Substitutions in a minibinder directed at a Vibrio DUF4145 protein

The target is a DUF4145 domain-containing protein from Vibrio, possibly represented here by a single domain. The site is mostly helical, with aromatic and aliphatic side chains among charged ones.

Target sequence: MSLLPHGKERELVILKGHLLIEEQVRLVIDSKLPNPKVLKEARLTCDQAICLAQSLVPEDADKNCWNAARKLNNIRNNIAHKVEHKGLTHQVEAFIKMVPIDWGNADRDTAFELALWGLFAKISSYVEGEFSDAMKALIPDAETI

Starting binder, 64 residues: MPKYSEETLDFLEFLLDTAIKFYKKKASESDDGEDLEKYKEALEEAKATKEIVELRKEELKEEN

Predicted complex (target, then binder):
């Protein structure tokens, strides 16, 4: 009998988090282009999509959200290659630091999930103003609800 | 809300549950009025977002 190794759930959260963030990056692109469906034929990689999305938004005085997205993509790629990197924990901690939201004394797993949430919210702010408002300011504006 | 897949909505709800749990804990632990208001605002934002995600998941069930 064997038990699943510790860390399989952690890897799953990383993979799903990357899918969420990549999907959101592509939504930024879709929201900014007149004919976004044509890009499906180009089959952009995740790295290319991040670059394109960043190029389509106003200047970013803090480019940490795009660098955090790139870091998450790198972490996912390392998992996909099945490289047993002693540095996976270090890479996750580096990603968390790239998303500057106050995590207090949260443990690493919780901090990672909160960093994913913060990154999602930040990238979402570029999709459209109403979506950004819905994500950040739904508390106590009855007219928005 | 953008048109997300059911899998994406499920994961987003997972992250929101984590955020809600964390913000509730931080609000209950806060003695500082500034920190208390920050965490209460974040908590209400996360709750409102979760309601939108749940509505979207129900819409997907109707679309099949």
């Amino acid at each position: 009998m064997s038990l699943l190794p510790h860390g399989k759930e952690r890897e799953l959260v990383i993979l799903k988090g990357h899918l969420l963030i990549e999907e959101q990056v592509r939504l930024v692109i879709d929201s900014k282009l007149p004919n976004p469906k044509v890009l499906k034929e180009a089959r952009l990689t995740c790295d290319q999509a991040i670059c394109l999305a960043q190029s389509l938004v106003p200047e970013d005085a803090d480019k940490n959200c795009w660098n955090a997205a790139r870091k998450l993509n790198n972490i996912r790629n390392n998992i996909a290659h099945k490289v047993e990197h002693k540095g996976l924990t270090h890479q996750v901690e580096a990603f968390i630091k790239m998303v500057p939201i106050d995590w207090g004394n949260a443990d690493r797993d919780t901090a990672f999930e909160l960093a994913l949430w913060g990154l999602f919210a930040k990238i979402s702010s570029y999709v459209e103003g109403e979506f950004s408002d819905a994500m950040k300011a739904l508390i106590p504006d009855a007219e928005t609800i | 809300m953008p048109k997300y897949s059911e899998e994406t909505l499920d994961f987003l709800e997972f992250l929101l549950d984590t955020a809600i749990k964390f913000y509730k804990k931080k609000a209950s632990e806060s003695d500082d009025g500034e920190d208390l208001e920050k965490y209460k605002e974040a908590l209400e934002e996360a709750k409102a977002t979760k309601e939108i995600v749940e509505l979207r998941k129900e819409e997907l069930k109707e679309e099949n």

The binder engages the site through an N-terminal loop and two helices. All structures and outcomes are model predictions, untested by experiment. Each variant is built on and compared with the incumbent, the best design so far. Target residues are labelled as such; all others belong to the binder.

1. In F11N+F14Q+E44I+T49I, F11 starts against target V13, K16, G17, L20 and L116, F14 against target V13 and E113, and T49 against target W117; E44 has no stable partner. Predicted affinity decreases, and the starting design stays. N11 retains only target K16, Q14 hydrogen-bonds to target E113, and I49 meets target L138. Lost nonpolar packing on the first helix is a likely cost.

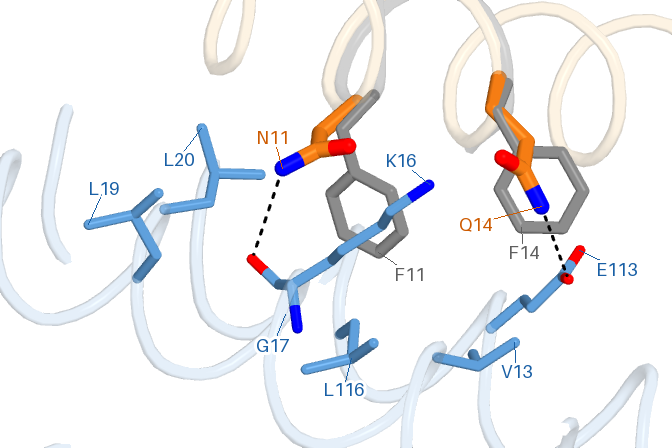
F11N and F14Q near target V13, K16, L20 and E113, with old side chains gray, new ones orange and target residues blue. Each close-up shows one of several predicted models, with close polar atoms joined by dashes; the description keeps to bonds found in a majority of the models.

2. L15Q+A42S replaces a first-helix leucine lying on target E113 and L116, and an alanine without lasting contact. The variant is predicted to bind much more weakly and is dropped. The binder shifts, Q15 rests on target W117, and F11 leaves target V13, K16 and G17. A polar amide probably suits this central position poorly.

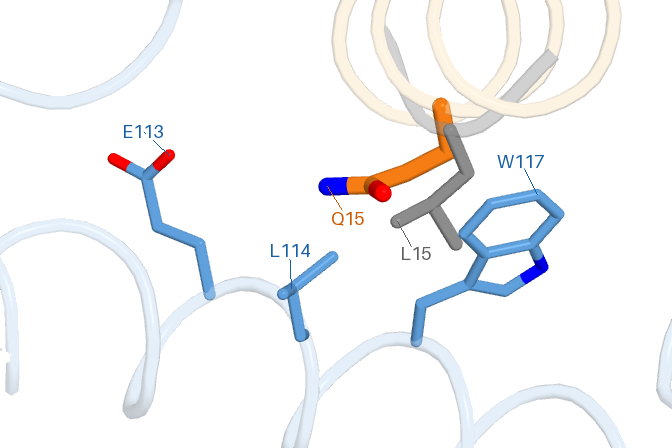
L15Q with target E113, L114 and W117, the old binder superposed on the new pose.

3. L16A+L55R alters L16, which lies against target W117, and L55, a second-helix residue with no steady partner. The modelled interface improves, making this the incumbent. A16 still touches target W117, R55 forms a salt bridge with target E130, and Y4, L12 and T49 gain target F131. The charge pair and extra room beside the indole could each contribute.

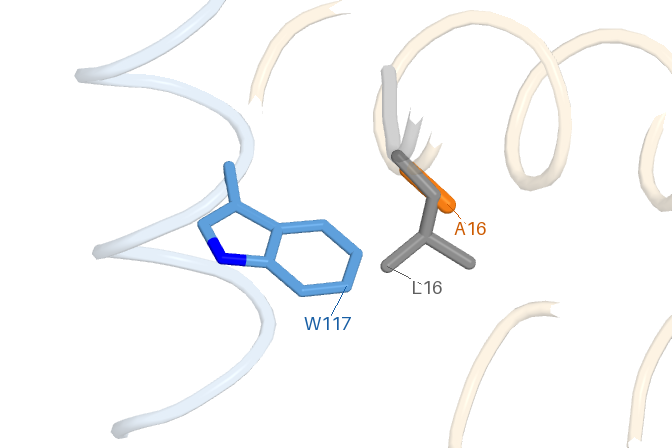
L16A beside target W117.

4. L15I+F22I+K38E+A46L changes L15, on target E113, L116 and W117, and F22, on target D102, W103, A106 and L114. K38 and A46 graze target D102 and W117, respectively. Predicted affinity decreases sharply, so the incumbent stands. In a shifted pose, I15 keeps only target W117, I22 makes marginal contact, and L46 meets target L138. Nonpolar character alone seems insufficient, since side-chain shape may also matter.

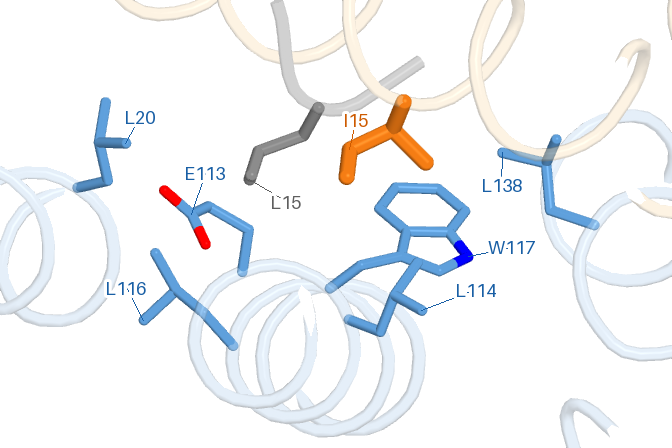
L15I among target L20, E113, L116 and W117.

5. In T8A+F14H+E45S+A48K, T8 initially hydrogen-bonds to target E23, F14 lies on target E113, E45 lies on target M135, and A48 brushes target A134. This variant is predicted to bind more tightly and becomes the incumbent. A8 packs against target L20, while S5 takes over hydrogen bonding to target E23. H14 hydrogen-bonds to target E113 and S45 to the backbone of target A134; K48 remains peripheral. Better matching of polar partners may explain the gain, though no substitution is isolated.

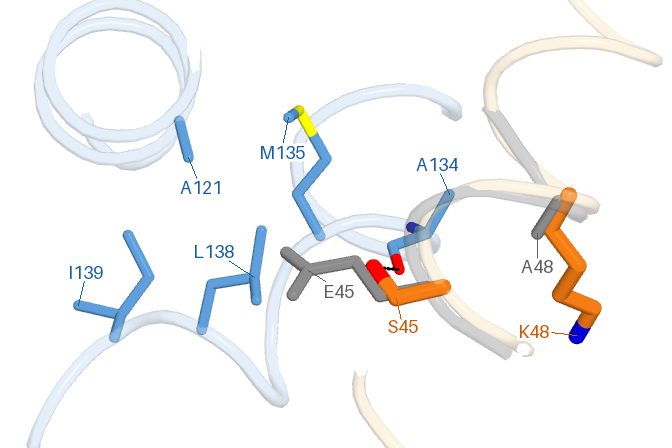
E45S and A48K near target A134, M135 and L138.

6. K3N+T49V involves a loop lysine just reaching target L27 and a threonine against target W117 and F131. Predicted affinity is essentially unchanged, and neither substitution is kept. N3 remains marginal, while V49 adds target M135. Valine resembles threonine in shape, which probably preserves the fit.

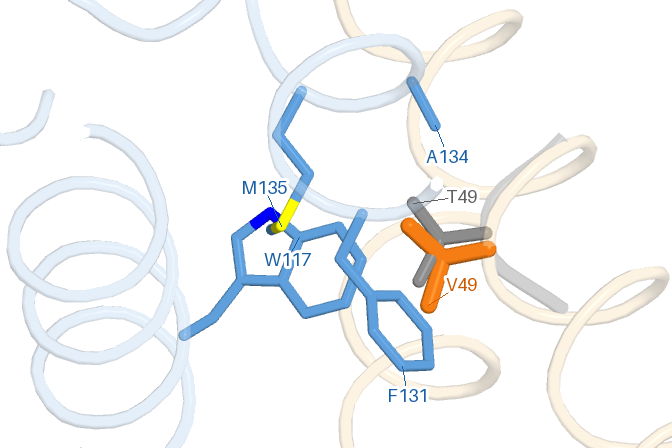
T49V with target W117, F131, A134 and M135.

7. F11L+T18V+A19E+V53F affects the F11 patch around target G17, the T18 hydrogen bond to target E113, A19 on target W117, and V53 on target F131. The modelled interface deteriorates greatly, and the variant is discarded. L11 holds only target K16 and L20, V18 cannot hydrogen-bond through its side chain, and F53 contacts target W117. E19 hydrogen-bonds to that tryptophan but approaches target D141. Charge repulsion may compound the reduced packing.

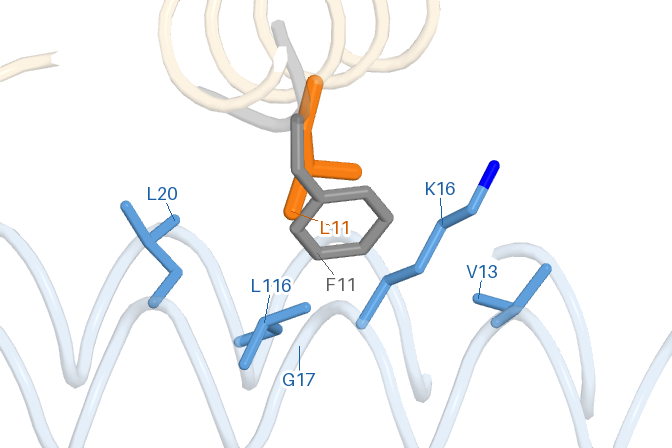
F11L facing target V13, K16, G17, L20 and L116.

8. S45G+I52A shortens S45, bonded to the backbone of target A134, and I52, which covers target E130 and F131. Predicted affinity decreases, leaving the incumbent in place. G45 lacks the hydrogen bond; A52 keeps its neighbours, but R56 loses a salt bridge to target E130. Thinner packing and glycine's low helix propensity are plausible causes.

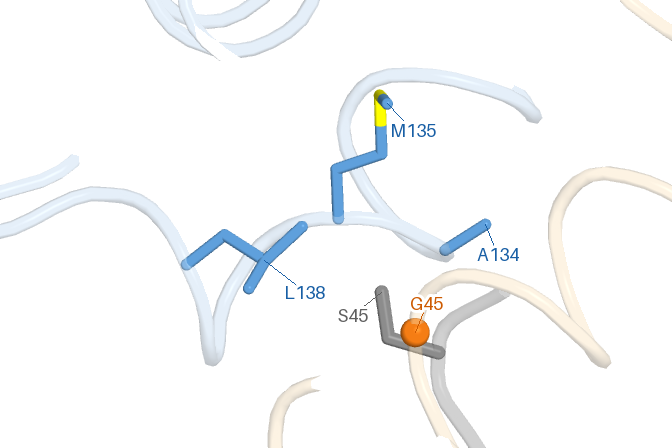
S45G near target A134, M135 and L138.

9. E7Y+L15W+I52R+R56W replaces E7 on target L19, L15 on target E113, L116 and W117, and both I52 and R56 on target E130 and F131. The design is predicted to bind more weakly and is not retained. W15 reaches target W103, D109 and L114 as the pose shifts. R52 bonds to the backbone of target E130, but W56 cannot replace the arginine's salt bridge. The bulk at position 15 may push the binder out of register.

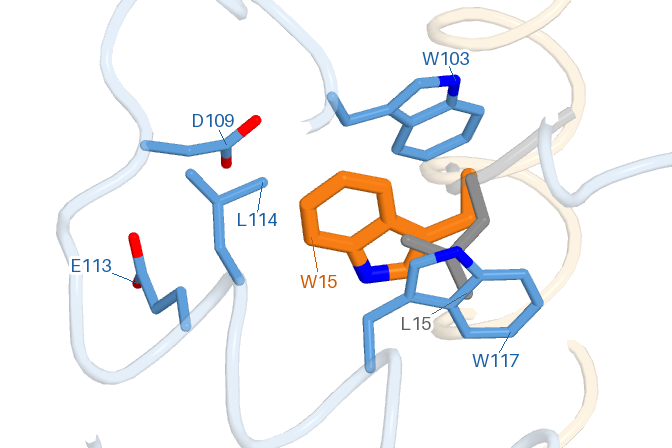
L15W with target W103, E113, L114 and W117, the old binder overlaid on the new pose.

10. D17N+V53T changes an aspartate with no persistent target contact and a valine against target F131. The modelled interface is about as good as before, and the incumbent remains. N17 also lacks a partner, and T53 only skims target F131, suggesting that this contact contributes little.

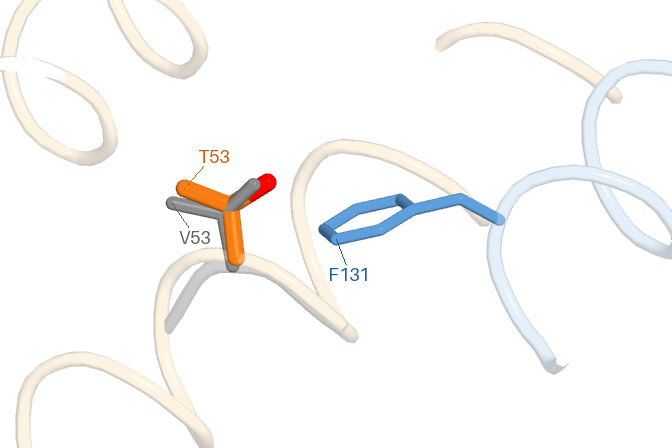
V53T beside target F131.

11. In A8S+L12R, A8 begins on target L20, and L12 among target L20, W117, F120 and F131. The modelled interface deteriorates, so the pair is set aside. S8 hydrogen-bonds to target E23, and R12 forms a salt bridge with it and a hydrogen bond to target Q24. However, R12 gives up target W117, and Y4 loses target Q24 and F120. The new polar bonds probably fail to repay placing a charge among aromatic rings.

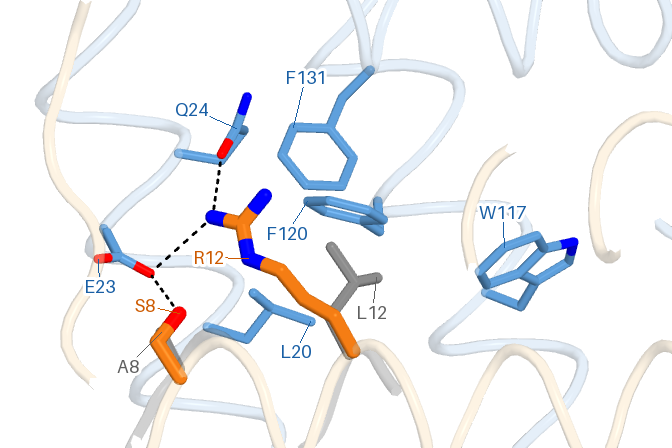
L12R and A8S with target L20, E23, Q24, W117, F120 and F131.

12. K38E+T49V reverses the charge of a lysine now lacking steady contact and replaces the threonine on target W117 and F131. Predicted affinity holds level, and the incumbent is kept. V49 again adds target M135, while Y39 loses its hydrogen bond to target D102. That bond may be dispensable, or its loss offset.

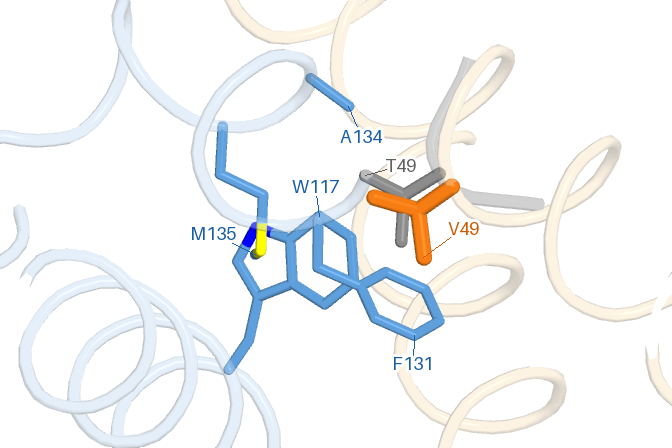
T49V against target W117, F131 and M135.

13. F11Q+F22M+E41Y+S45Y alters F11 in its patch around target G17, F22 on target D102, W103 and L114, E41 grazing target A137, and S45 at target A134. Much weaker binding is predicted, and none is carried forward. Q11 keeps only target K16 and L20, while M22 retains target W103 and L114. Y45 spreads across target W117, M135 and L138, yet V53 and R56 leave target F131. The tyrosine may wedge the second helix away, adding to losses at position 11.

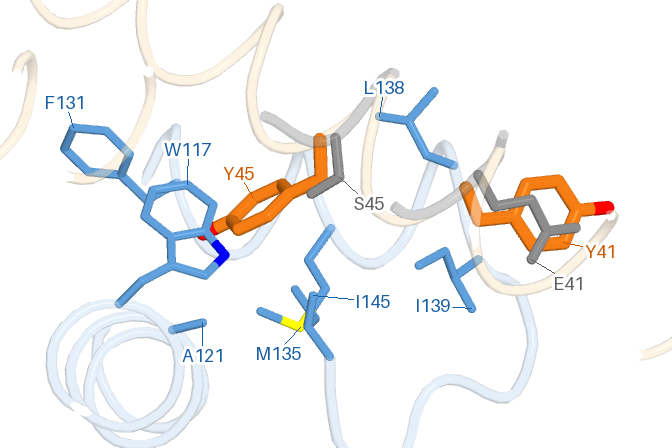
S45Y and E41Y near target W117, M135, L138 and I139.

14. Y4I+L12F+H14N+I52M replaces Y4, which hydrogen-bonds to target Q24 and touches target L27, F120 and F131. It also changes L12 in the aromatic cluster, H14 on target E113, and I52 on target E130 and F131. Predicted affinity decreases steeply; the incumbent stays. I4 loses target Q24 and F120, F12 loses target L20, and N14 has no stable partner, whereas M52 keeps its neighbours. Forfeited hydrogen bonds and altered packing probably act together.

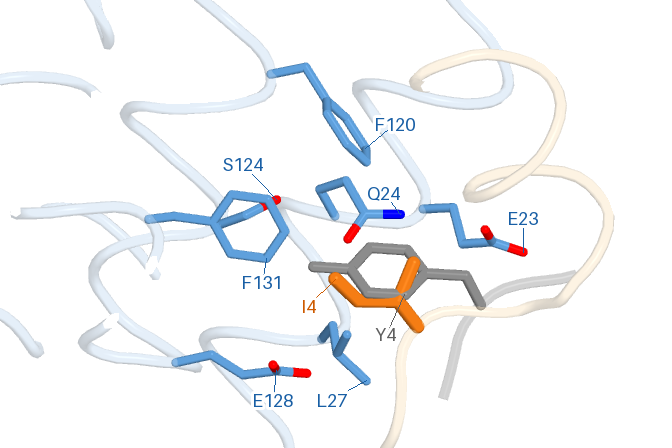
Y4I with target Q24, L27, F120 and F131.

15. In M1H+P2L+S5N+S45V, M1 initially brushes target E130 and P2 rests on target L27, while S5 and S45 hydrogen-bond to target E23 and A134, respectively. The variant is predicted to bind more weakly and is passed over. N5 loses steady contact, L2 only grazes target L27, and Y4 slips off target L27 and F131. V45 gains nonpolar neighbours, including target M135 and L138, but these apparently cannot compensate for a loosened loop.

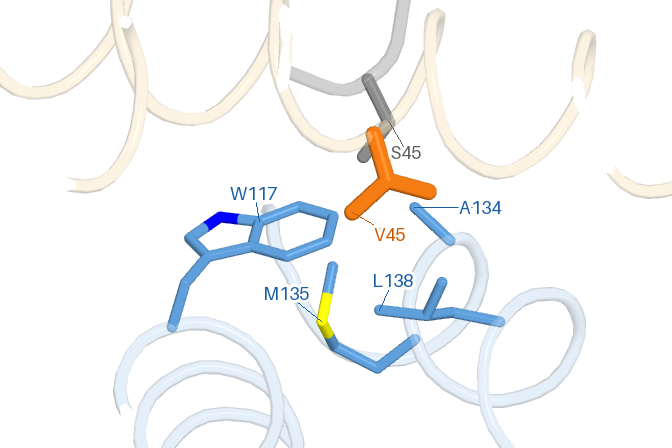
V45 replacing S45 near target W117, A134, M135 and L138.

16. T49V+E58A pairs the threonine on target W117 and F131 with a glutamate that has no regular partner. No appreciable change in affinity is predicted, and the incumbent continues. V49 adds target M135 once more, and A58 has no stable contact. This nearly isolates T49V and suggests that the threonine hydroxyl is unnecessary.

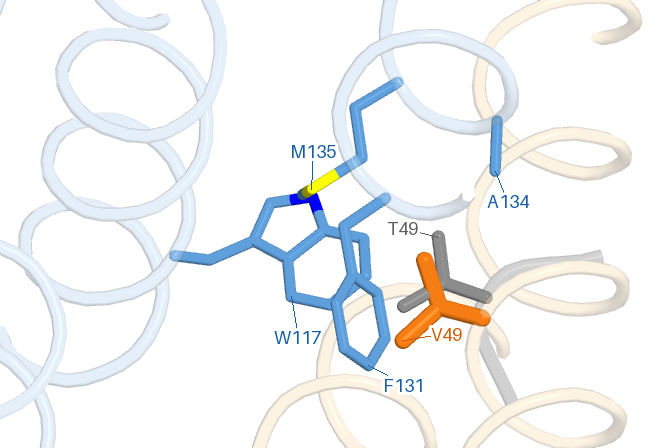
T49V amid target W117, F131, A134 and M135.

17. F11W+I52Y enlarges F11, on target V13, K16, G17, L20 and L116, and I52, on target E130 and F131. The modelled interface deteriorates markedly, and the variant is abandoned. W11 retains only target V13 and K16, Y52 only target F131, and L12 loses target W117 and F131. Either larger ring may prevent the helices from seating closely.

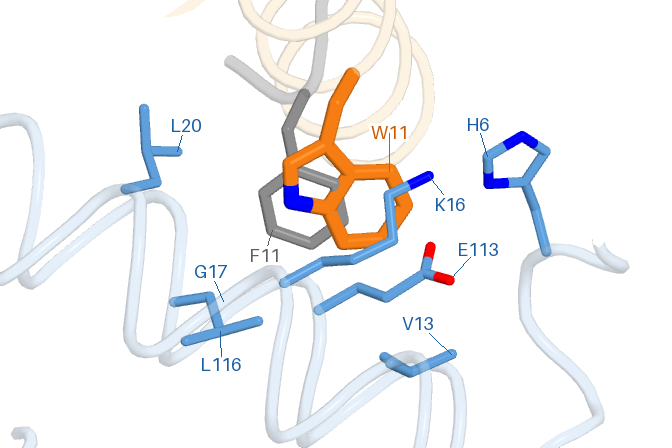
F11W near target V13, K16, G17, L20 and L116.

18. M1S+F11M+S45A+T49V changes M1, grazing target E130, F11 around target G17, S45 at target A134, and T49 on target W117 and F131. Predicted affinity is about the same, so the incumbent is unchanged. M11 keeps target K16, G17 and L20, A45 touches target L138, and V49 adds target M135. Flexible methionine may follow the surface over the glycine, which the other replacements at position 11 all leave. The S45 hydrogen bond also appears replaceable in this combination.

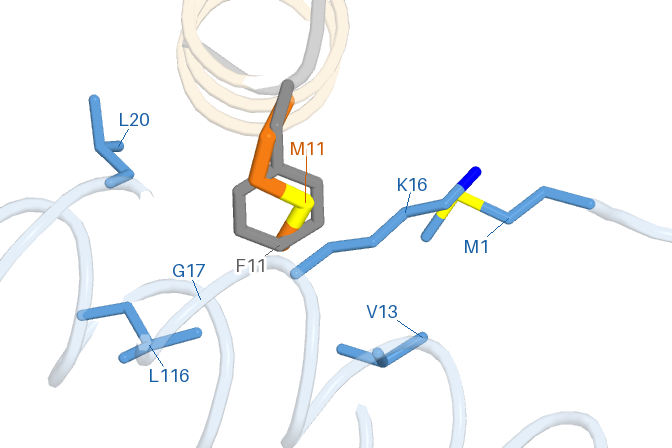
F11M with target V13, K16, G17, L20 and L116.

The best design is variant 5, carrying T8A+F14H+L16A+E45S+A48K+L55R. It is predicted to bind far more tightly than the starting design, with a confidently modelled interface.

Final sequence: MPKYSEEALDFLEHLADTAIKFYKKKASESDDGEDLEKYKEALESAKKTKEIVERRKEELKEEN

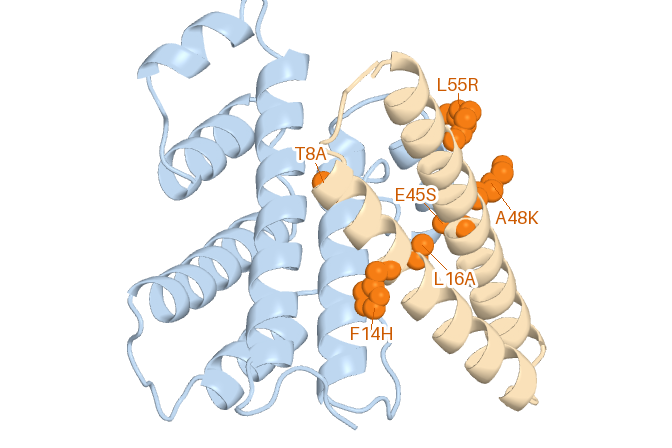
The final complex, with the target pale blue, the binder pale orange and side chains that differ from the start as orange spheres.

The predictions favor a closely fitted nonpolar core on the first helix. Position 11 suits phenylalanine, or possibly methionine, over target G17 and L20. Leucines at 12 and 15 cover the region around target W117, with alanines at 8, 16 and 19 alongside and F22 reaching target W103 and L114. On the second helix, the favored residues are serine or alanine at 45, threonine or valine at 49, and isoleucine at 52 against target F131.

Around this core, the models favor polar partners: Y4 for target Q24, S5 for target E23, H14 and T18 for target E113, and R55 and R56 for target E130. Because substitutions come in groups, individual contributions remain inferences. The changes to avoid are those accompanying weaker predicted binding: polar side chains at 11, 12 or 15, an acid at 19, larger rings at 11, 15, 45 or 52, glycine or valine at 45, and disruption of the N-terminal loop.